Scientist: The target is a putative pterin-4-alpha-carbinolamine dehydratase from Phycisphaerales.

Target sequence: MSTTPIKLADAQVSARLEEHPEWSRENHALTRTFVFVDFDQAFVFMSKVAEIAKQMNHHPDWQNRYNKLTINLTTHDVDGISELDFEMMQKIDALLDC

Starting binder: SEEVLMQQVEAAFAQVAELVERPGLSEETVEGLLKLAEKLRLALEKLKSDPGRSAAGKAEVKELRKAVYRRYNAVKEEARQQ

Structure prediction before any mutation:
């Protein structure tokens, strides 16, 4: 079973994001917008993210419009950003390398 | 894949284009960001024209995209504080 997440301090979040500048802190979440050639490719990517979300039991807040996907990662239980959000961020970014 | 990498570079260009249109940014600030974005554009074109060097070219594009986003984020914060 997963451990109880712990809210990261603003300084910890900022320091971690320096190594991942494609993601930014927006509205208390880690945010990135992805662009694909069409809806089919955006949906394939979303399906891969959904599998990560199922395995982690941690789900993004996201919006898709045609070929654009904005993913927001936050941990509601702590009203902020936790290690779960950074773990999911890294797994999502790893999908781009495949 | 190369296709997905190229698409995410286009996303970076779109975000830079939107940001540099905002009021209150100095000419020097905008020029610096656009100059870095141009380096990324040239790296992407080089990658597209040289398939035999894809791995090294992909790494260069990824590092330049990170550099563009670092500058983009700094400029975006400056614009927000005005």
């Amino acid at each position: 079973m997963s451990t109880t997440p712990i809210k990261l301090a603003d300084a910890q979040v900022s320091a971690r994001l320096e190594e991942h500048p494609e993601w930014s802190r927006e509205n208390h979440a880690l945010t990135r917008t992805f662009v694909f050639v069409d809806f089919d490719q955006a949906f394939v990517f979303m399906s891969k993210v959904a599998e990560i979300a199922k395995q982690m039991n941690h789900h993004p807040d996201w919006q898709n419009r045609y070929n654009k996907l904005t993913i927001n990662l936050t941990t509601h239980d702590v009203d902020g950003i936790s290690e779960l959000d950074f773990e999911m961020m890294q797994k999502i970014d790893a999908l781009l390398d495949c | 894949s190369e296709e997905v990498l190229m698409q995410q570079v286009e996303a970076a260009f779109a975000q830079v284009a939107e940001l540099v249109e905002r009021p209150g940014l100095s000419e020097e600030t905008v020029e610096g960001l656009l100059k870095l974005a141009e380096k990324l554009r040239l790296a992407l074109e080089k990658l597209k024209s040289d398939p035999g060097r894809s791995a090294a070219g992909k790494a260069e594009v990824k590092e330049l995209r990170k550099a563009v986003y670092r500058r983009y984020n700094a400029v975006k914060e400056e614009a927000r504080q005005q």

Colleague: Every structure and effect here comes from computational prediction, not measurement.

Scientist: Binder L5 and L19, in helix 1, make no steady target contact. Give me a call on L5A with L19V: keep, cut, or indifferent?

Colleague: Keep; predicted binding improves, making this the baseline. A5 grazes target L96, while V19 makes no steady contact. Binder S1 gains backbone hydrogen bonds with target L95 and L96, and binder V4 meets target F36. Perhaps the smaller alanine lets the helix settle, but neither substitution is tested alone.

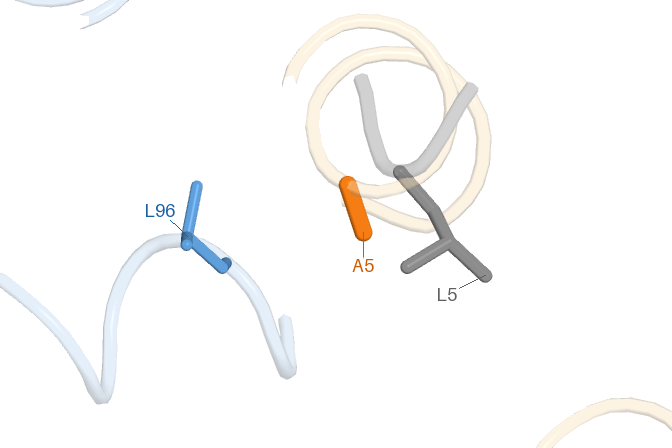
L5A beside target L96, with the old side chain gray, the new one orange and target residues blue. The close-ups each come from a single predicted structure, whose polar contacts are dashed; a bond that most other predictions lack is treated as absent in the text.

Scientist: Binder A11 rests on target V35. R70, in helix 3, lies against target P21 and hydrogen-bonds to E18's backbone. Does A11V with R70Y sacrifice binding strength?

Colleague: Yes, predicted strength falls sharply. V11 adds target F36, but Y70 has no steady contact, and binder Q7 loses its hydrogen bonds to target V37 and Q41. Extra packing apparently cannot replace those polar links.

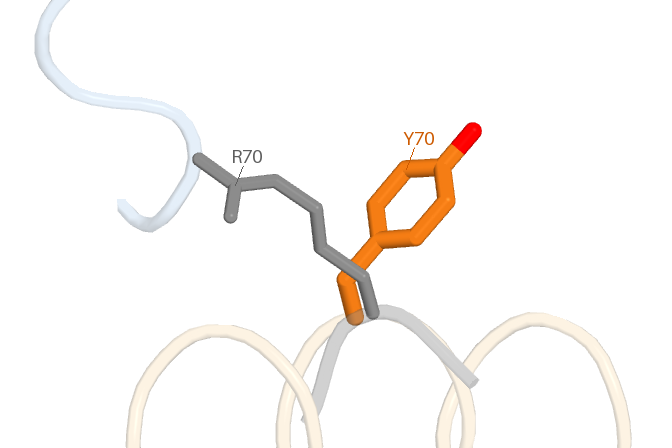
R70Y, with the old binder overlaid on the new pose and no target residue close enough to draw.

Scientist: Binder S1 has those backbone bonds, while Q8 packs against target F34 and L96 and hydrogen-bonds to V35's backbone. Does S1K with Q8K make the binder stickier?

Colleague: No, far less sticky in the prediction. No reliable pose emerges, so the new contacts are unknown. Burying lysine's charge among the hydrophobic neighbors of position 8 could be costly.

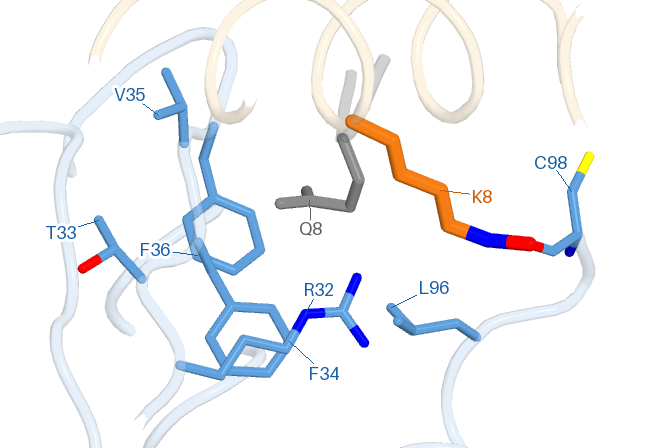
Q8K near target F34, V35, F36 and L96.

Scientist: Binder Q7 lies against target F36 and V37, hydrogen-bonding to V37's backbone and Q41. R70 holds target E18 and P21. Is the Q7E, R70W variant stronger or weaker than the baseline?

Colleague: Much weaker, as modelled, and its placement is uncertain. Glutamate lacks glutamine's hydrogen-bond donor and tryptophan lacks arginine's flexible reach, so either could be responsible.

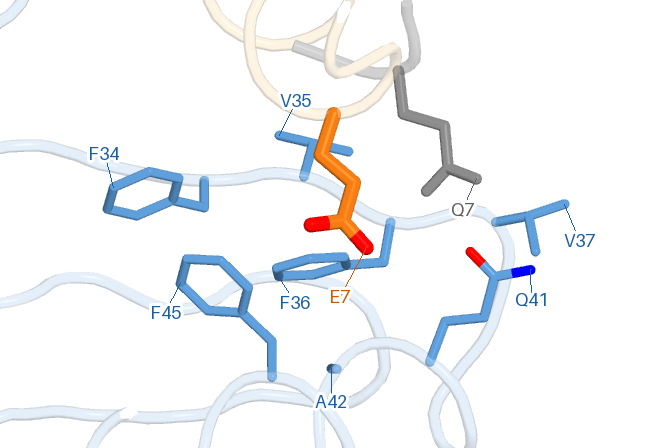
Q7E, overlaid on the earlier pose, near target F36, V37 and Q41.

Scientist: Binder S1 bonds to the backbone of target L95 and L96, and N73 to that of target P21. Is binding diminished with S1Q and N73Q?

Colleague: Yes, predicted binding is diminished. Q73 keeps its bond, but Q1 only brushes target K48 and L95 through C98. The lost backbone pairing is the likelier cause, suggesting a small residue suits the binder's tip.

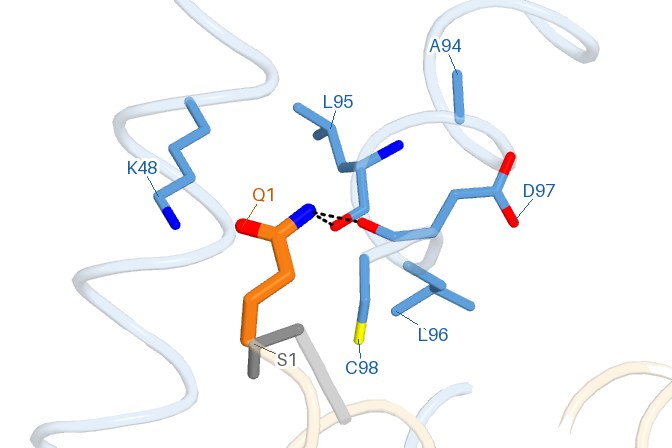
S1Q near target K48 and L95 through C98.

Scientist: In helix 3, binder Y69 covers target P21 and E22, and K76 forms a salt bridge with target E26. What is the net effect of Y69L with K76M?

Colleague: A large predicted loss, with no trustworthy pose. Aromatic rings stack well on proline, so losing the ring may matter, as may removing the lysine's charge.

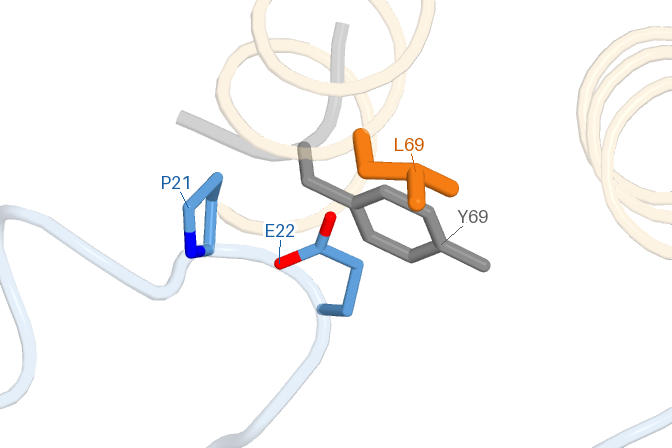
Y69L beside target P21 and E22.

Scientist: Binder A12 in helix 1 and K39 in helix 2 have no steady target contact. Keep or cut A12L with K39E?

Colleague: Keep; computed binding improves, and this becomes the baseline. Neither new residue engages the target. Elsewhere, binder A5 settles against target L96 and binder K66 bonds to target E19's backbone, while binder S1 loses its L96 bond. The effect seems indirect, and the contacts don't establish its cause.

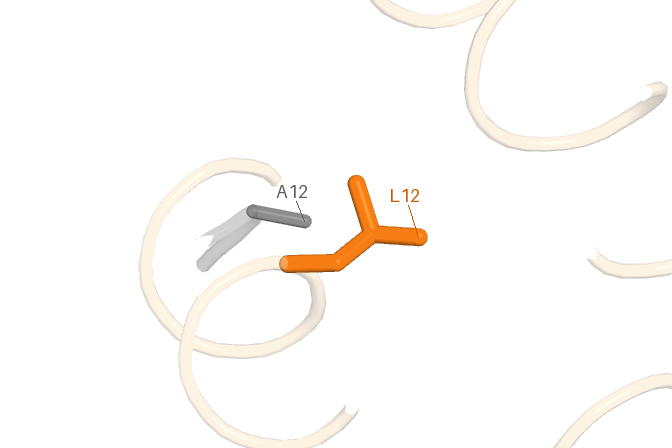
A12L, with no target residue close enough to draw.

Scientist: Binder E3 hydrogen-bonds to target Q41, and Y69 sits on target P21 and E22. Does E3Q with Y69R cost binding strength?

Colleague: Yes, strength is predicted to drop. Q3 only skims target Q41, while R69 retains both of tyrosine's neighbors. The lost bond or a poorer fit on the proline could explain it.

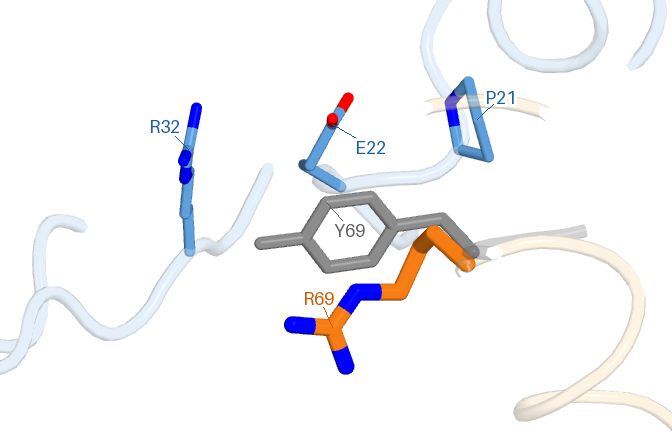
Y69R near target P21, E22 and R32.

Scientist: Binder T29, in helix 2, has no steady contact, and R65, in helix 3, just grazes target E22. Do T29S and R65S make it stickier?

Colleague: Yes, stickier by prediction, so both join the baseline. Neither serine holds the target, but binder K62 gains a salt bridge with target D97, and binder K66 with target E22. Removing arginine may free E22 for the lysine, though T29S could also contribute.

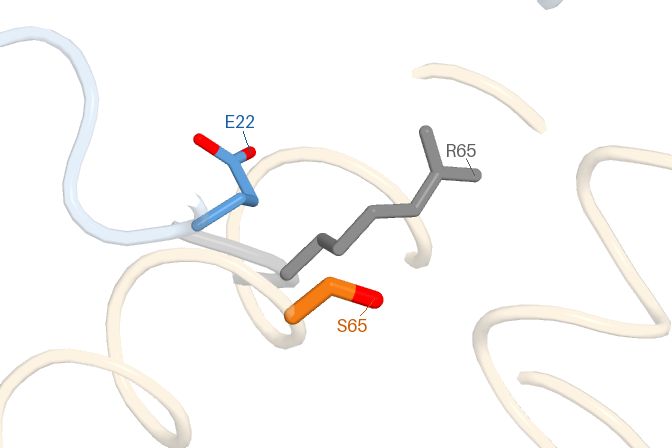
R65S near target E22.

Scientist: Binder V4 nestles against target F36, F45 and L96. Q8 contacts target F34, L96 and V35's backbone. Is V4N with Q8M stronger or weaker?

Colleague: Far weaker, in the prediction. N4 bonds to target Q41 but keeps only F36 of its hydrophobic partners. M8 packs broadly without the backbone bond, and binder S1 and Q7 lose theirs too. The swap probably puts polar and greasy groups where each fits poorly.

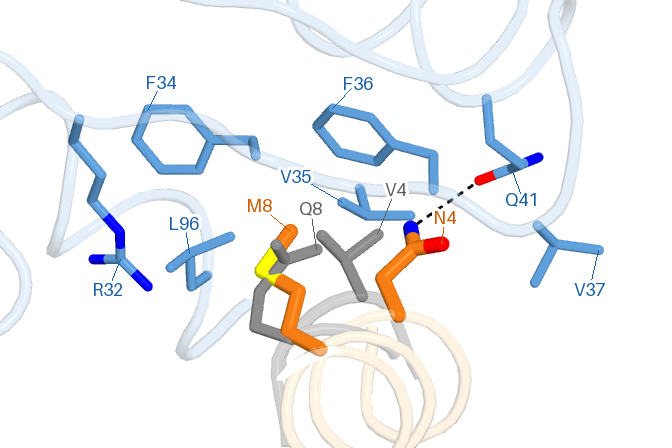
Q8M and V4N near target F34, V35, F36, Q41 and L96.

Scientist: Binder Q7 touches target F36 and bonds to V37's backbone, while K62 pairs with target D97. Do Q7Y and K62E diminish binding?

Colleague: Yes, as modelled. Y7 lies along target V35, F36 and V37 without the hydrogen bond, and binder V4 leaves target F45. E62 loses the salt bridge, plausibly because two acids repel.

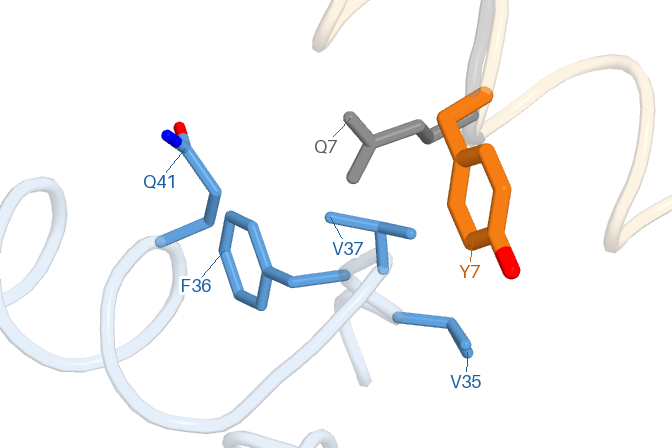
Q7Y near target V35, F36, V37 and Q41.

Scientist: What is the net effect of Q8L with Y69N, replacing the binder residues at target V35's backbone and on target P21 and E22?

Colleague: A large computed loss. L8 still contacts target F34 and L96, but its side chain cannot hydrogen-bond. N69 keeps its neighbors with a smaller surface, and binder K66 loses its salt bridge. Both patches may suffer.

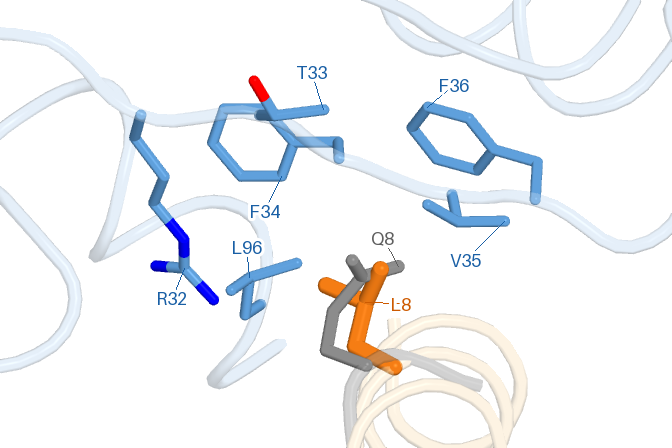
Q8L near target F34, V35, F36 and L96.

Scientist: Binder Q8 and R70 bond to the backbone of target V35 and E18, respectively. Keep or cut Q8Y with R70V?

Colleague: Cut; predicted binding worsens greatly. The pose shifts, with Y8 touching target L96 and bonding to R32 instead, and V70 retaining only target P21. Binder V4 leaves target F36 and L96. Losing both backbone anchors may let the binder slide.

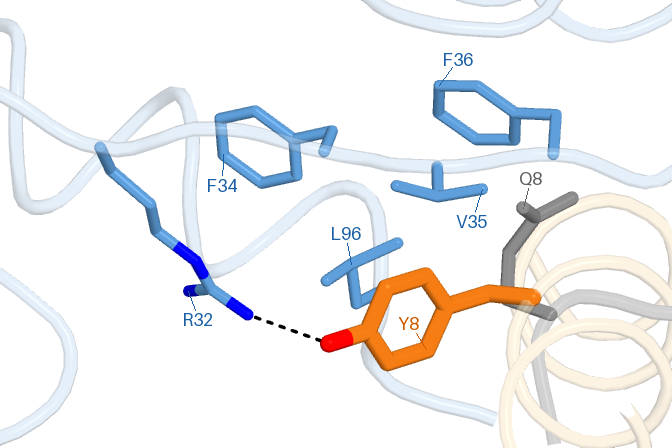
Q8Y, with the old binder overlaid on the new pose, near target R32, F34, V35 and L96.

Scientist: Binder A11 touches target V35, and R70 spans target E18 and P21. Does A11M with R70N sacrifice strength?

Colleague: Yes, a great deal, by prediction. M11 adds no partner. N70 keeps target P21 but seems too short to reach E18's backbone, and binder K66's salt bridge disappears. Methionine's bulk could also be a problem.

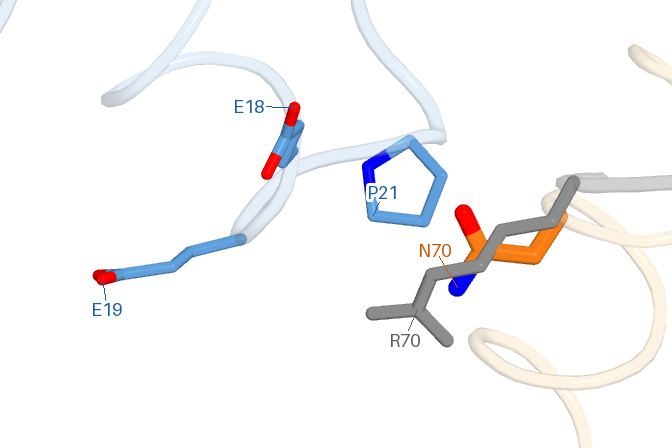
R70N near target E18, E19 and P21.

Scientist: Binder Y69 and R70 both press on target P21. Does Y69D with R70M make it stickier?

Colleague: No, it is predicted to be far less sticky, and no dependable pose is found. Adding an acid and removing a positive charge probably suits this glutamate-rich stretch of the target poorly.

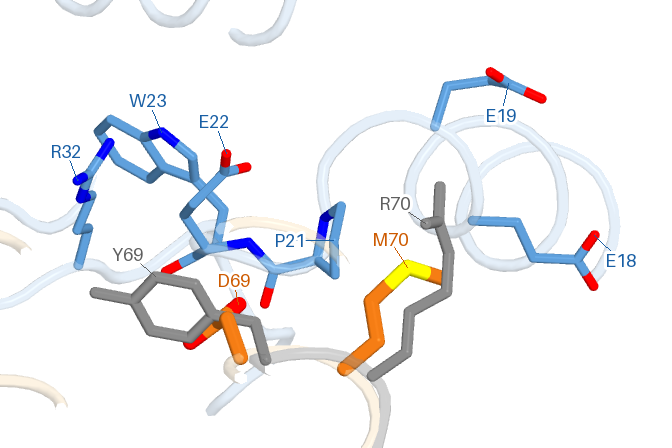
R70M and Y69D, overlaid on the earlier pose, near target E18, E19, P21 and E22.

Scientist: Binder K66 touches target P21, bonds to E19's backbone and pairs with E22, while Y69 covers P21 and E22. Is K66Y with Y69H stronger or weaker?

Colleague: Weaker, as computed. Both rings rest on target P21 and E22, but lysine's two polar links vanish. Binder K76 pairs with target E26 and binder S1 regains its bond to target L96, apparently without compensating.

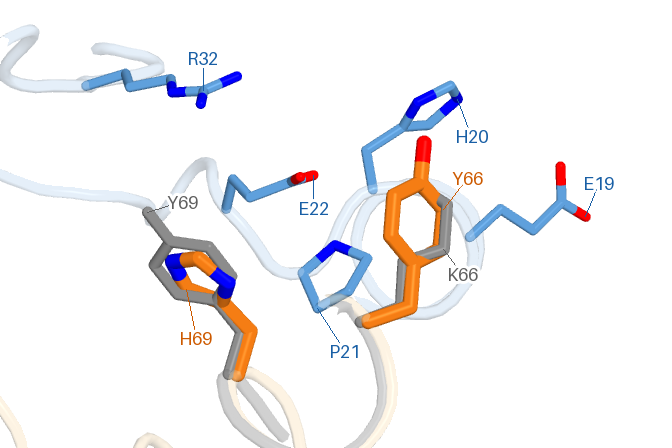
K66Y and Y69H near target E19, P21 and E22.

Scientist: Which design comes out best?

Colleague: The one carrying L5A, A12L, L19V, T29S, K39E and R65S, with a confidently modelled interface and far better predicted binding than the start: SEEVAMQQVEALFAQVAEVVERPGLSEESVEGLLKLAEELRLALEKLKSDPGRSAAGKAEVKELSKAVYRRYNAVKEEARQQ

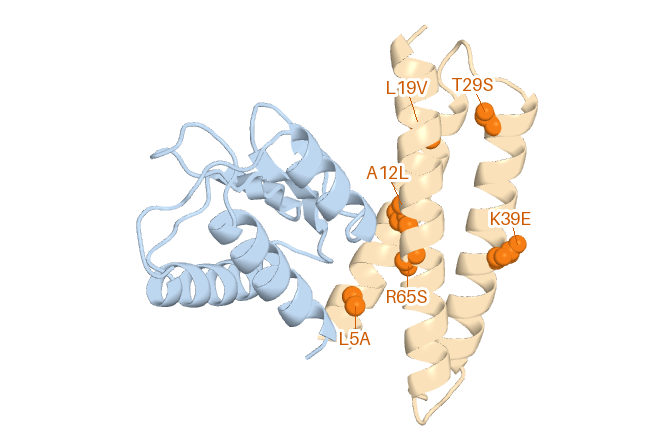
The final complex, with the target pale blue, the binder pale orange and the changed side chains as orange spheres.

Scientist: So what does this target want from a binder?

Colleague: The predictions favor two contact patches, though paired substitutions leave individual contributions uncertain. On helix 1, they favor hydrophobic V4 against target F36, F45 and L96, with small residues at binder positions 1, 5 and 11. Glutamines at 7 and 8 combine packing with hydrogen bonds to the backbone of target V37 and V35.

On helix 3, they favor aromatic Y69 over target P21, and N73 bonding to that proline's backbone. Long, positive side chains suit the nearby acidic surface: binder K62 for target D97, K66 for E19's backbone and E22, and R70 for E18's backbone.

The gains come from changing residues with little or no target contact. The predictions argue against trading backbone hydrogen bonds for bulk, making binder position 4 polar, or placing acids opposite the target's own.